The target is a protein containing an Activator of Hsp90 ATPase homologue 1/2-like C-terminal domain, and the sequence used here may be only one domain of it. Its binding site spans an exposed β-strand, a neighbouring helix and the aromatic residues between them. The binder is a 63-residue miniprotein. All structures here are computed, and every statement about binding rests on a prediction of the interface rather than on a measurement.

Target sequence: MTLIKSPVARATMLIRRPVEEVFNAFVDPTVTTRFWFSRSSGQLAPGKTVTWYWDQYGVSGEVTVTALEKNQRIAIEWPTPVEWTFTPKGNDTTFVSIVASGFTGTDDEKVAQALDSTEGFNLVISACKALLEHGIDLQLISDKNPDAAVSGT

Starting binder: MRRYTREVMEALLRLKGVEARPGDKLVPQASAPGALYVKLERDGRVLRVFMPAEEVREVLRSQ

In the starting complex, binder Ala30 pairs its backbone with target Ser60, and the loop that follows lies against target Trp78, Gly120 and Phe121. On one flank, binder Tyr4 and Pro28 meet target Val59. On the other, binder Tyr37, Arg48 and Phe50 cover target Pro79, Ala112 and Gln113. Each variant is compared with the parent, the best design so far, which at first is this one.

The substitution A32Q leaves predicted binding essentially unchanged. In the parent, binder Ala32 forms a backbone hydrogen bond with target Trp78 and rests against Phe121. The longer glutamine gives up that bond and lies along target Asp116, Ser117, Gly120 and Phe121. The binder shifts, and its Pro33 exchanges target Trp36 and Trp78 for Tyr57. Gains and losses appear to cancel, and the parent is kept.

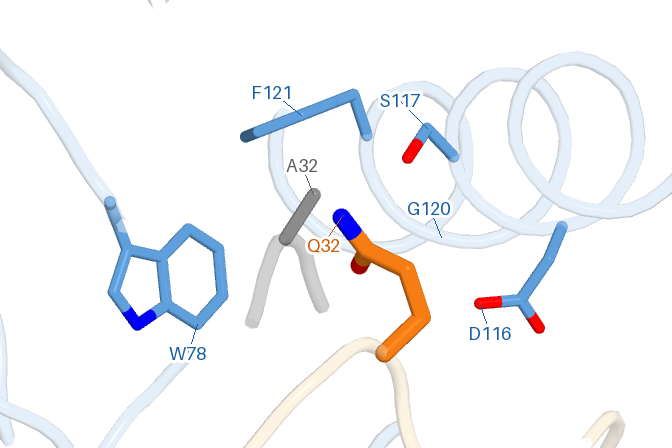
A32Q near target Trp78, Asp116, Ser117 and Phe121, with the old binder laid onto the new pose, the old side chain gray, the new one orange and target residues blue. Here and below, any dashes link polar atoms that lie close in one sampled model; some don't hold up in repeat predictions, and the text doesn't count them.

With F50R, predicted binding is weaker. Phe50, on the binder's third strand, lies against Ala112 and Gln113 of the target helix. The variant cannot be placed with confidence, so its contacts are unknown, but a flexible, charged arginine is plausibly a poor replacement for a flat ring covering this surface.

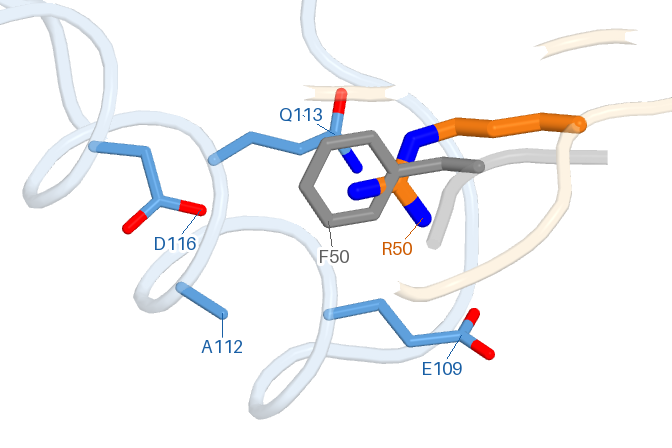
F50R beside target Glu109, Ala112, Gln113 and Asp116.

P33L is predicted to be damaging. Binder Pro33 sits in a nonpolar patch formed by target Trp36, Trp78, Gly120, Phe121 and Val124, and the leucine variant has no reliable docking geometry. Leucine is also nonpolar, so the likelier difficulty is its bulk or a change in the shape of the loop.

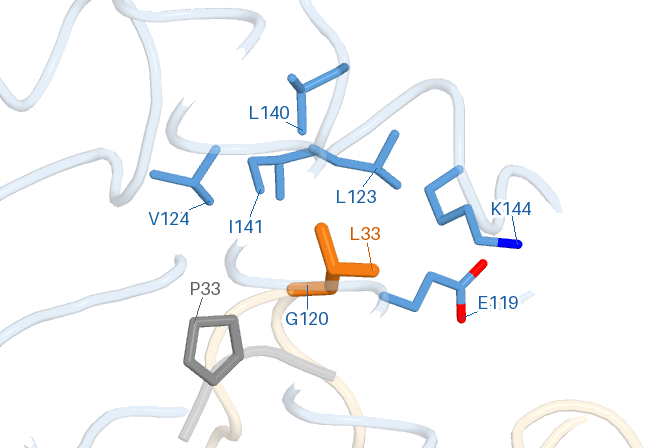
P33L among target Gly120, Leu123, Val124, Ile141 and Lys144.

Predicted binding is reduced by Y4Q. Tyr4, near the binder's N-terminus, leans on target Val59. The model is unsure where the variant sits, but glutamine would be expected to cover a valine less well than an aromatic ring does.

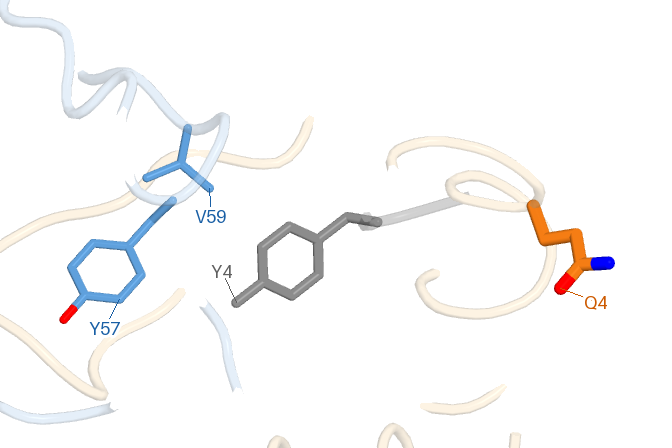
Y4Q near target Tyr57 and Val59, with the variant laid onto the earlier design's pose.

S31R makes predicted binding much stronger. Binder Ser31 only grazes target Trp78 and Pro79. Arginine reaches much farther, packing against target Trp78 and Phe121 and hydrogen-bonding to Ser117 and the Trp78 backbone. Its long aliphatic stem and polar tip seem well matched to a site that mixes aromatic rings with hydrogen-bond acceptors. The binder also resettles: its Pro33 leaves target Trp36 and Trp78, and its Arg3 reaches target Ala148 and Ala149. This variant becomes the parent.

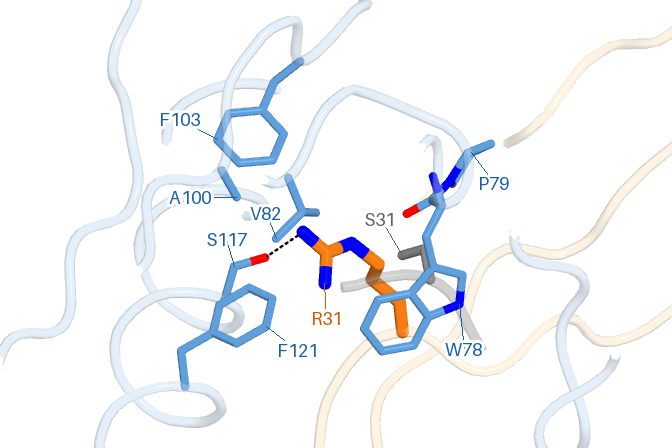
S31R with target Trp78, Pro79, Phe103, Ser117 and Phe121.

On the new parent, A32Q is predicted to be severely damaging. Binder Ala32 now touches target Asp116, and glutamine adds contacts with Trp78 and Gly120. However, binder Arg31 loses target Phe121, binder Pro33 loses target Gly120, and the backbone of binder Ala53 no longer bonds to target Asp116. The larger residue may crowd the loop in its present arrangement. A substitution tolerated in one setting can thus be costly in another.

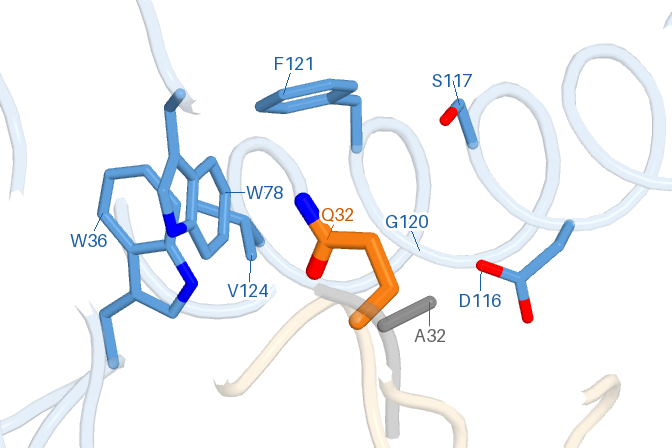
A32Q in the Arg31 parent, with target Trp78, Asp116, Gly120 and Phe121.

Predicted binding is also much weaker with P33A. In this parent, binder Pro33 nestles among target Tyr57, Gly120, Ile141 and Lys144. Alanine instead touches target Glu119 and forms a backbone hydrogen bond with Asn145. Binder Arg31 again parts from target Phe121, and binder Ala32 and Ala53 lose target Asp116. With its neighbours unchanged, the loop seems unable to make up for the missing proline ring.

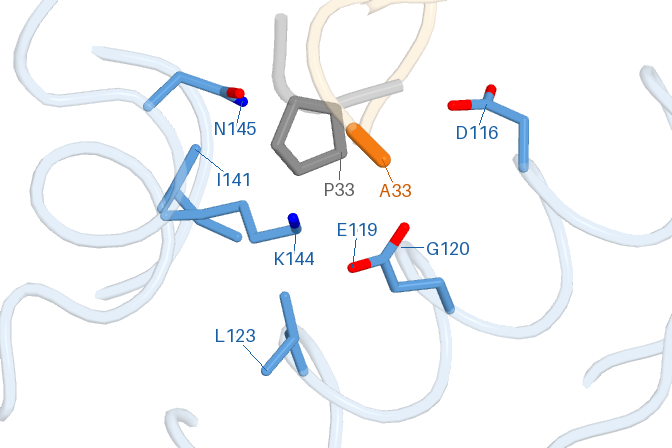
P33A near target Glu119, Gly120, Ile141, Lys144 and Asn145.

Q29E is predicted to be tolerated, with no clear gain. Either side chain at this binder strand position only brushes target Ser60, so the new charge has little to act on. Binder Pro28 picks up target Val59, while binder Arg3 lets go of target Ala148 and Ala149. The parent stays.

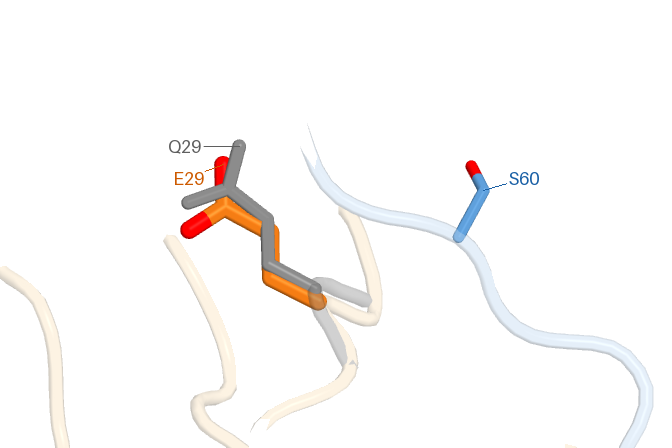
Q29E next to target Ser60.

Together, Y4F, R31K and Y37P greatly reduce predicted binding, and no trustworthy complex emerges. Phenylalanine keeps the ring that meets target Val59 but lacks the hydroxyl. Lysine keeps the charge of binder Arg31 but has less capacity to bridge target Trp78 and Ser117. Proline removes the contacts of binder Tyr37 with target Pro79 and Gln113, and may disrupt the binder's second strand. The blame cannot be divided among the three.

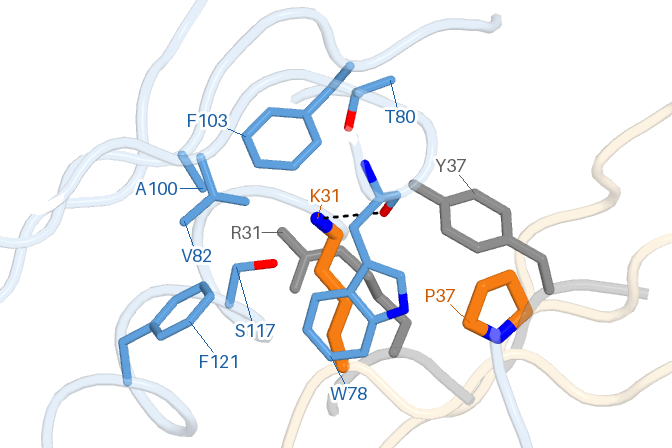
R31K and Y37P, with target Trp78, Phe103, Ser117 and Phe121.

Predicted binding is weaker for Y37F. Binder Tyr37 packs against target Pro79 and Gln113 and hydrogen-bonds to the latter, whereas phenylalanine retains only Pro79. Since the two side chains differ by a single hydroxyl, the result suggests that the polar link to target Gln113 is worth having.

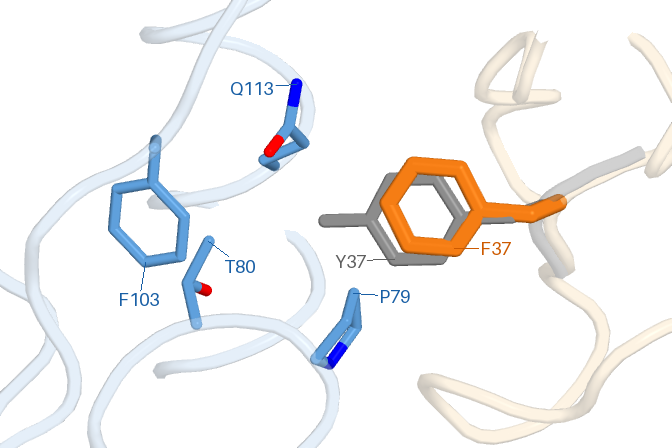
Y37F beside target Pro79, Phe103 and Gln113.

P52E sharply weakens predicted binding. Binder Pro52, just before the second helix, makes only glancing contact with target Ala112 and Asp116. Glutamate packs against target Ala112, but the backbone hydrogen bond from binder Ala53 to target Asp116 disappears. Placing a carboxylate near that aspartate is probably unfavorable, and the proline may also help to shape the start of the binder helix.

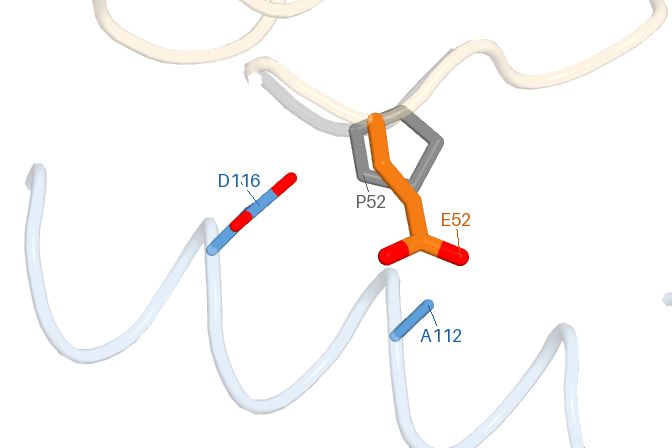
P52E next to target Ala112 and Asp116.

The combination Y37R, R48D and L60Q is predicted to be highly damaging. In the parent, binder Tyr37 and Arg48 both lie on target Pro79, the tyrosine also bonds to target Gln113, and binder Leu60 touches target Ala148. The variant's placement is too uncertain to interpret. All three substitutions alter side chains that cover nonpolar surface, but their separate effects are unknown.

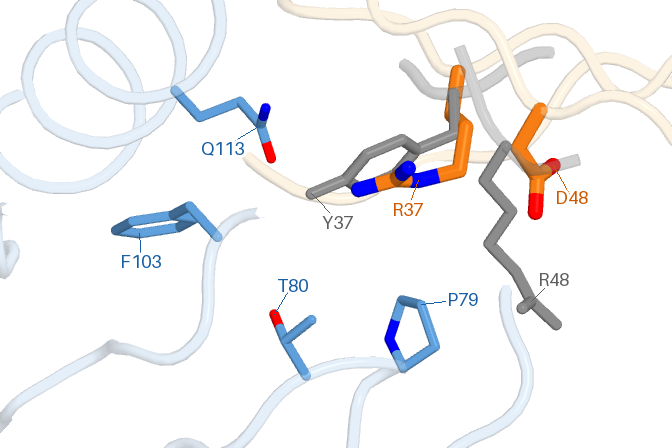
Y37R and R48D near target Pro79, Phe103 and Gln113.

When Q29E, A32Q and P33A are made together, predicted binding is improved. Binder Glu29 remains peripheral. Binder Gln32 leaves the alanine's contact with target Asp116 to pack against Trp78 and Gly120 and hydrogen-bond to Trp36. Binder Ala33 keeps the proline's contact with target Lys144 and adds a backbone bond to Asn145. Farther away, binder Arg3 and Tyr4 both gain hydrogen bonds to the backbone of target Tyr57.

Made singly on this same parent, one of these substitutions is neutral and two are strongly unfavorable, so their effects are not additive. Perhaps the smaller, less constrained residue at binder position 33 lets the loop accommodate glutamine at 32, although a role for Glu29 cannot be excluded. The contact of binder Arg31 with target Phe121 and the bond from binder Ala53 to target Asp116 are lost here too, so those losses alone cannot explain the earlier setbacks. The triple variant becomes the parent.

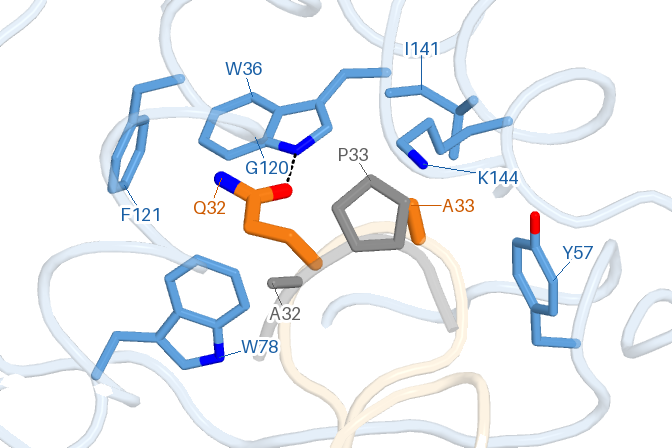
A32Q and P33A with target Trp36, Tyr57, Trp78, Gly120 and Lys144.

A35S is predicted to be advantageous. Binder Ala35 scarcely reaches target Asp116, whereas serine hydrogen-bonds to it. A small hydroxyl side chain suits an aspartate, supplying a donor with little added bulk. The loop adjusts as well: binder Gln32 trades its bond to target Trp36 for packing on Asp116 and Ser117, and binder Ala33 meets target Tyr57. Ser35 is carried forward in the new parent.

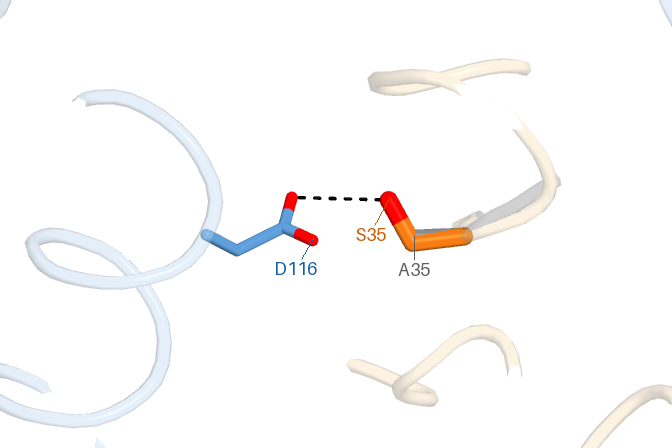
A35S beside target Asp116.

With A30E, predicted binding is greatly reduced. Binder Ala30 lies against target Trp54, Val59 and Ser60 where the two strands pair. Glutamate preserves those contacts and the pairing, but the backbone bond to target Trp78 goes, as do the bonds from binder Arg3 and Tyr4 to target Tyr57. A new bond from binder Arg57 to target Asn145 does not compensate. A long, charged side chain probably fits badly in this close, largely nonpolar spot.

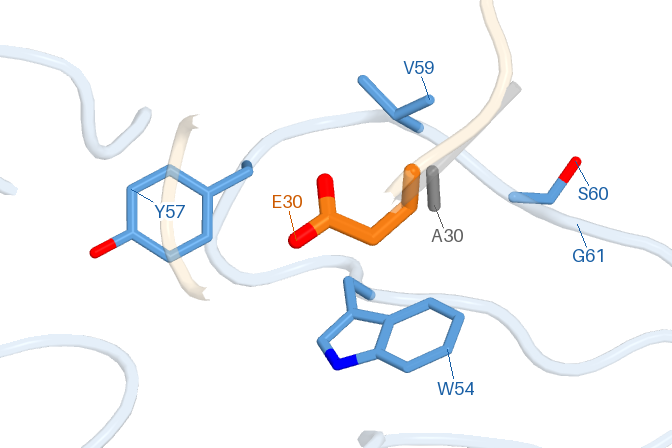
A30E against target Trp54, Tyr57, Val59 and Ser60.

Predicted binding is about the same after R57K. Arginine and lysine at this position in the binder's second helix both rest on target Asp147 and Ala148, and either offers a positive charge near the aspartate. Binder Tyr4 loses its contact with target Gly58 at no evident cost. The parent is retained.

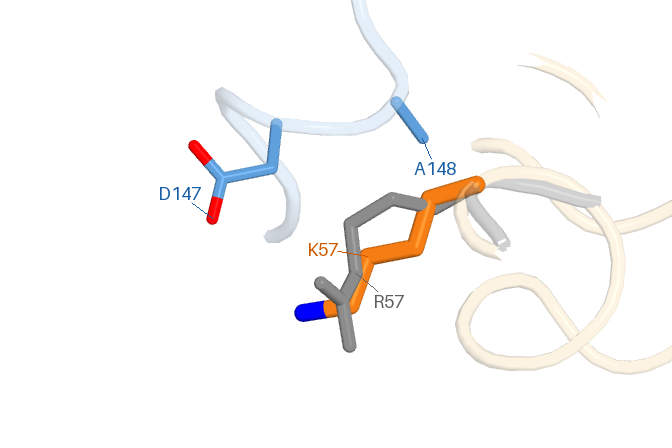
R57K beside target Asp147 and Ala148.

Predicted binding is far weaker with E29Y, A30I and F50N, and the model finds no convincing way to dock the variant. Tyrosine replaces a binder glutamate that hardly meets the target. Isoleucine puts a branched side chain where binder Ala30 fits against target Trp54, and asparagine removes the ring lying on target Ala112, Gln113 and Asp116. The single substitutions at binder positions 30 and 50 make those two the likelier causes, but this variant does not separate them.

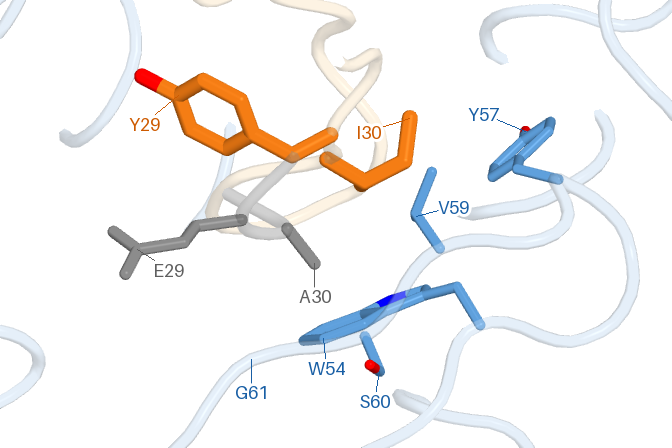
E29Y and A30I near target Trp54, Tyr57, Val59 and Ser60.

The best design overall carries Q29E, S31R, A32Q, P33A and A35S. Its interface is modelled with confidence, and its predicted binding is much stronger than that of the starting binder.

Final binder: MRRYTREVMEALLRLKGVEARPGDKLVPEARQAGSLYVKLERDGRVLRVFMPAEEVREVLRSQ

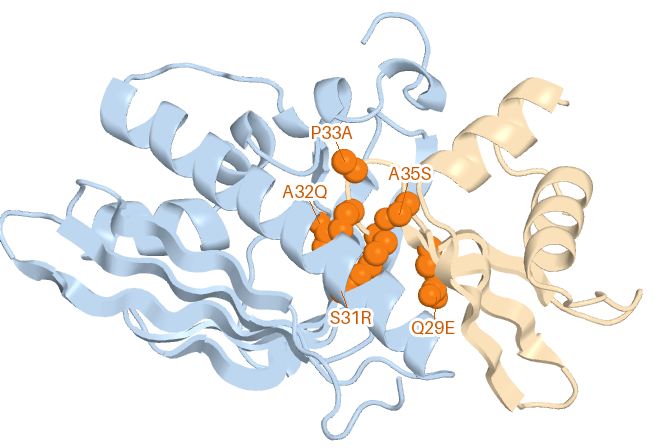
The whole final complex, with the target pale blue, the binder pale orange and the side chains that differ from the start as orange spheres.

For this target, the predictions favor an interface centred on binder residues 30 to 35. Position 30 is best left as alanine, close against target Trp54 with its backbone paired to Ser60. Position 31 favors arginine, which packs on target Trp78 and bonds to both its backbone and Ser117. Position 35 favors a small hydrogen-bond donor facing target Asp116. Positions 32 and 33 are best chosen as a pair: glutamine and alanine do well together, in the presence of Glu29, although each alone is harmful in the Arg31 design.

Around this core, the predictions favor aromatic side chains, with binder Tyr4 on target Val59, binder Phe50 on the target helix, and binder Tyr37 on target Pro79 with its hydroxyl available to Gln113. There is some latitude at the edges, where binder position 29 accepts glutamine or glutamate and position 57 arginine or lysine. The changes to avoid are a large or charged residue at binder position 30, leucine at 33, an acid in place of Pro52 near target Asp116, and polar replacements for the rings at 4 and 50.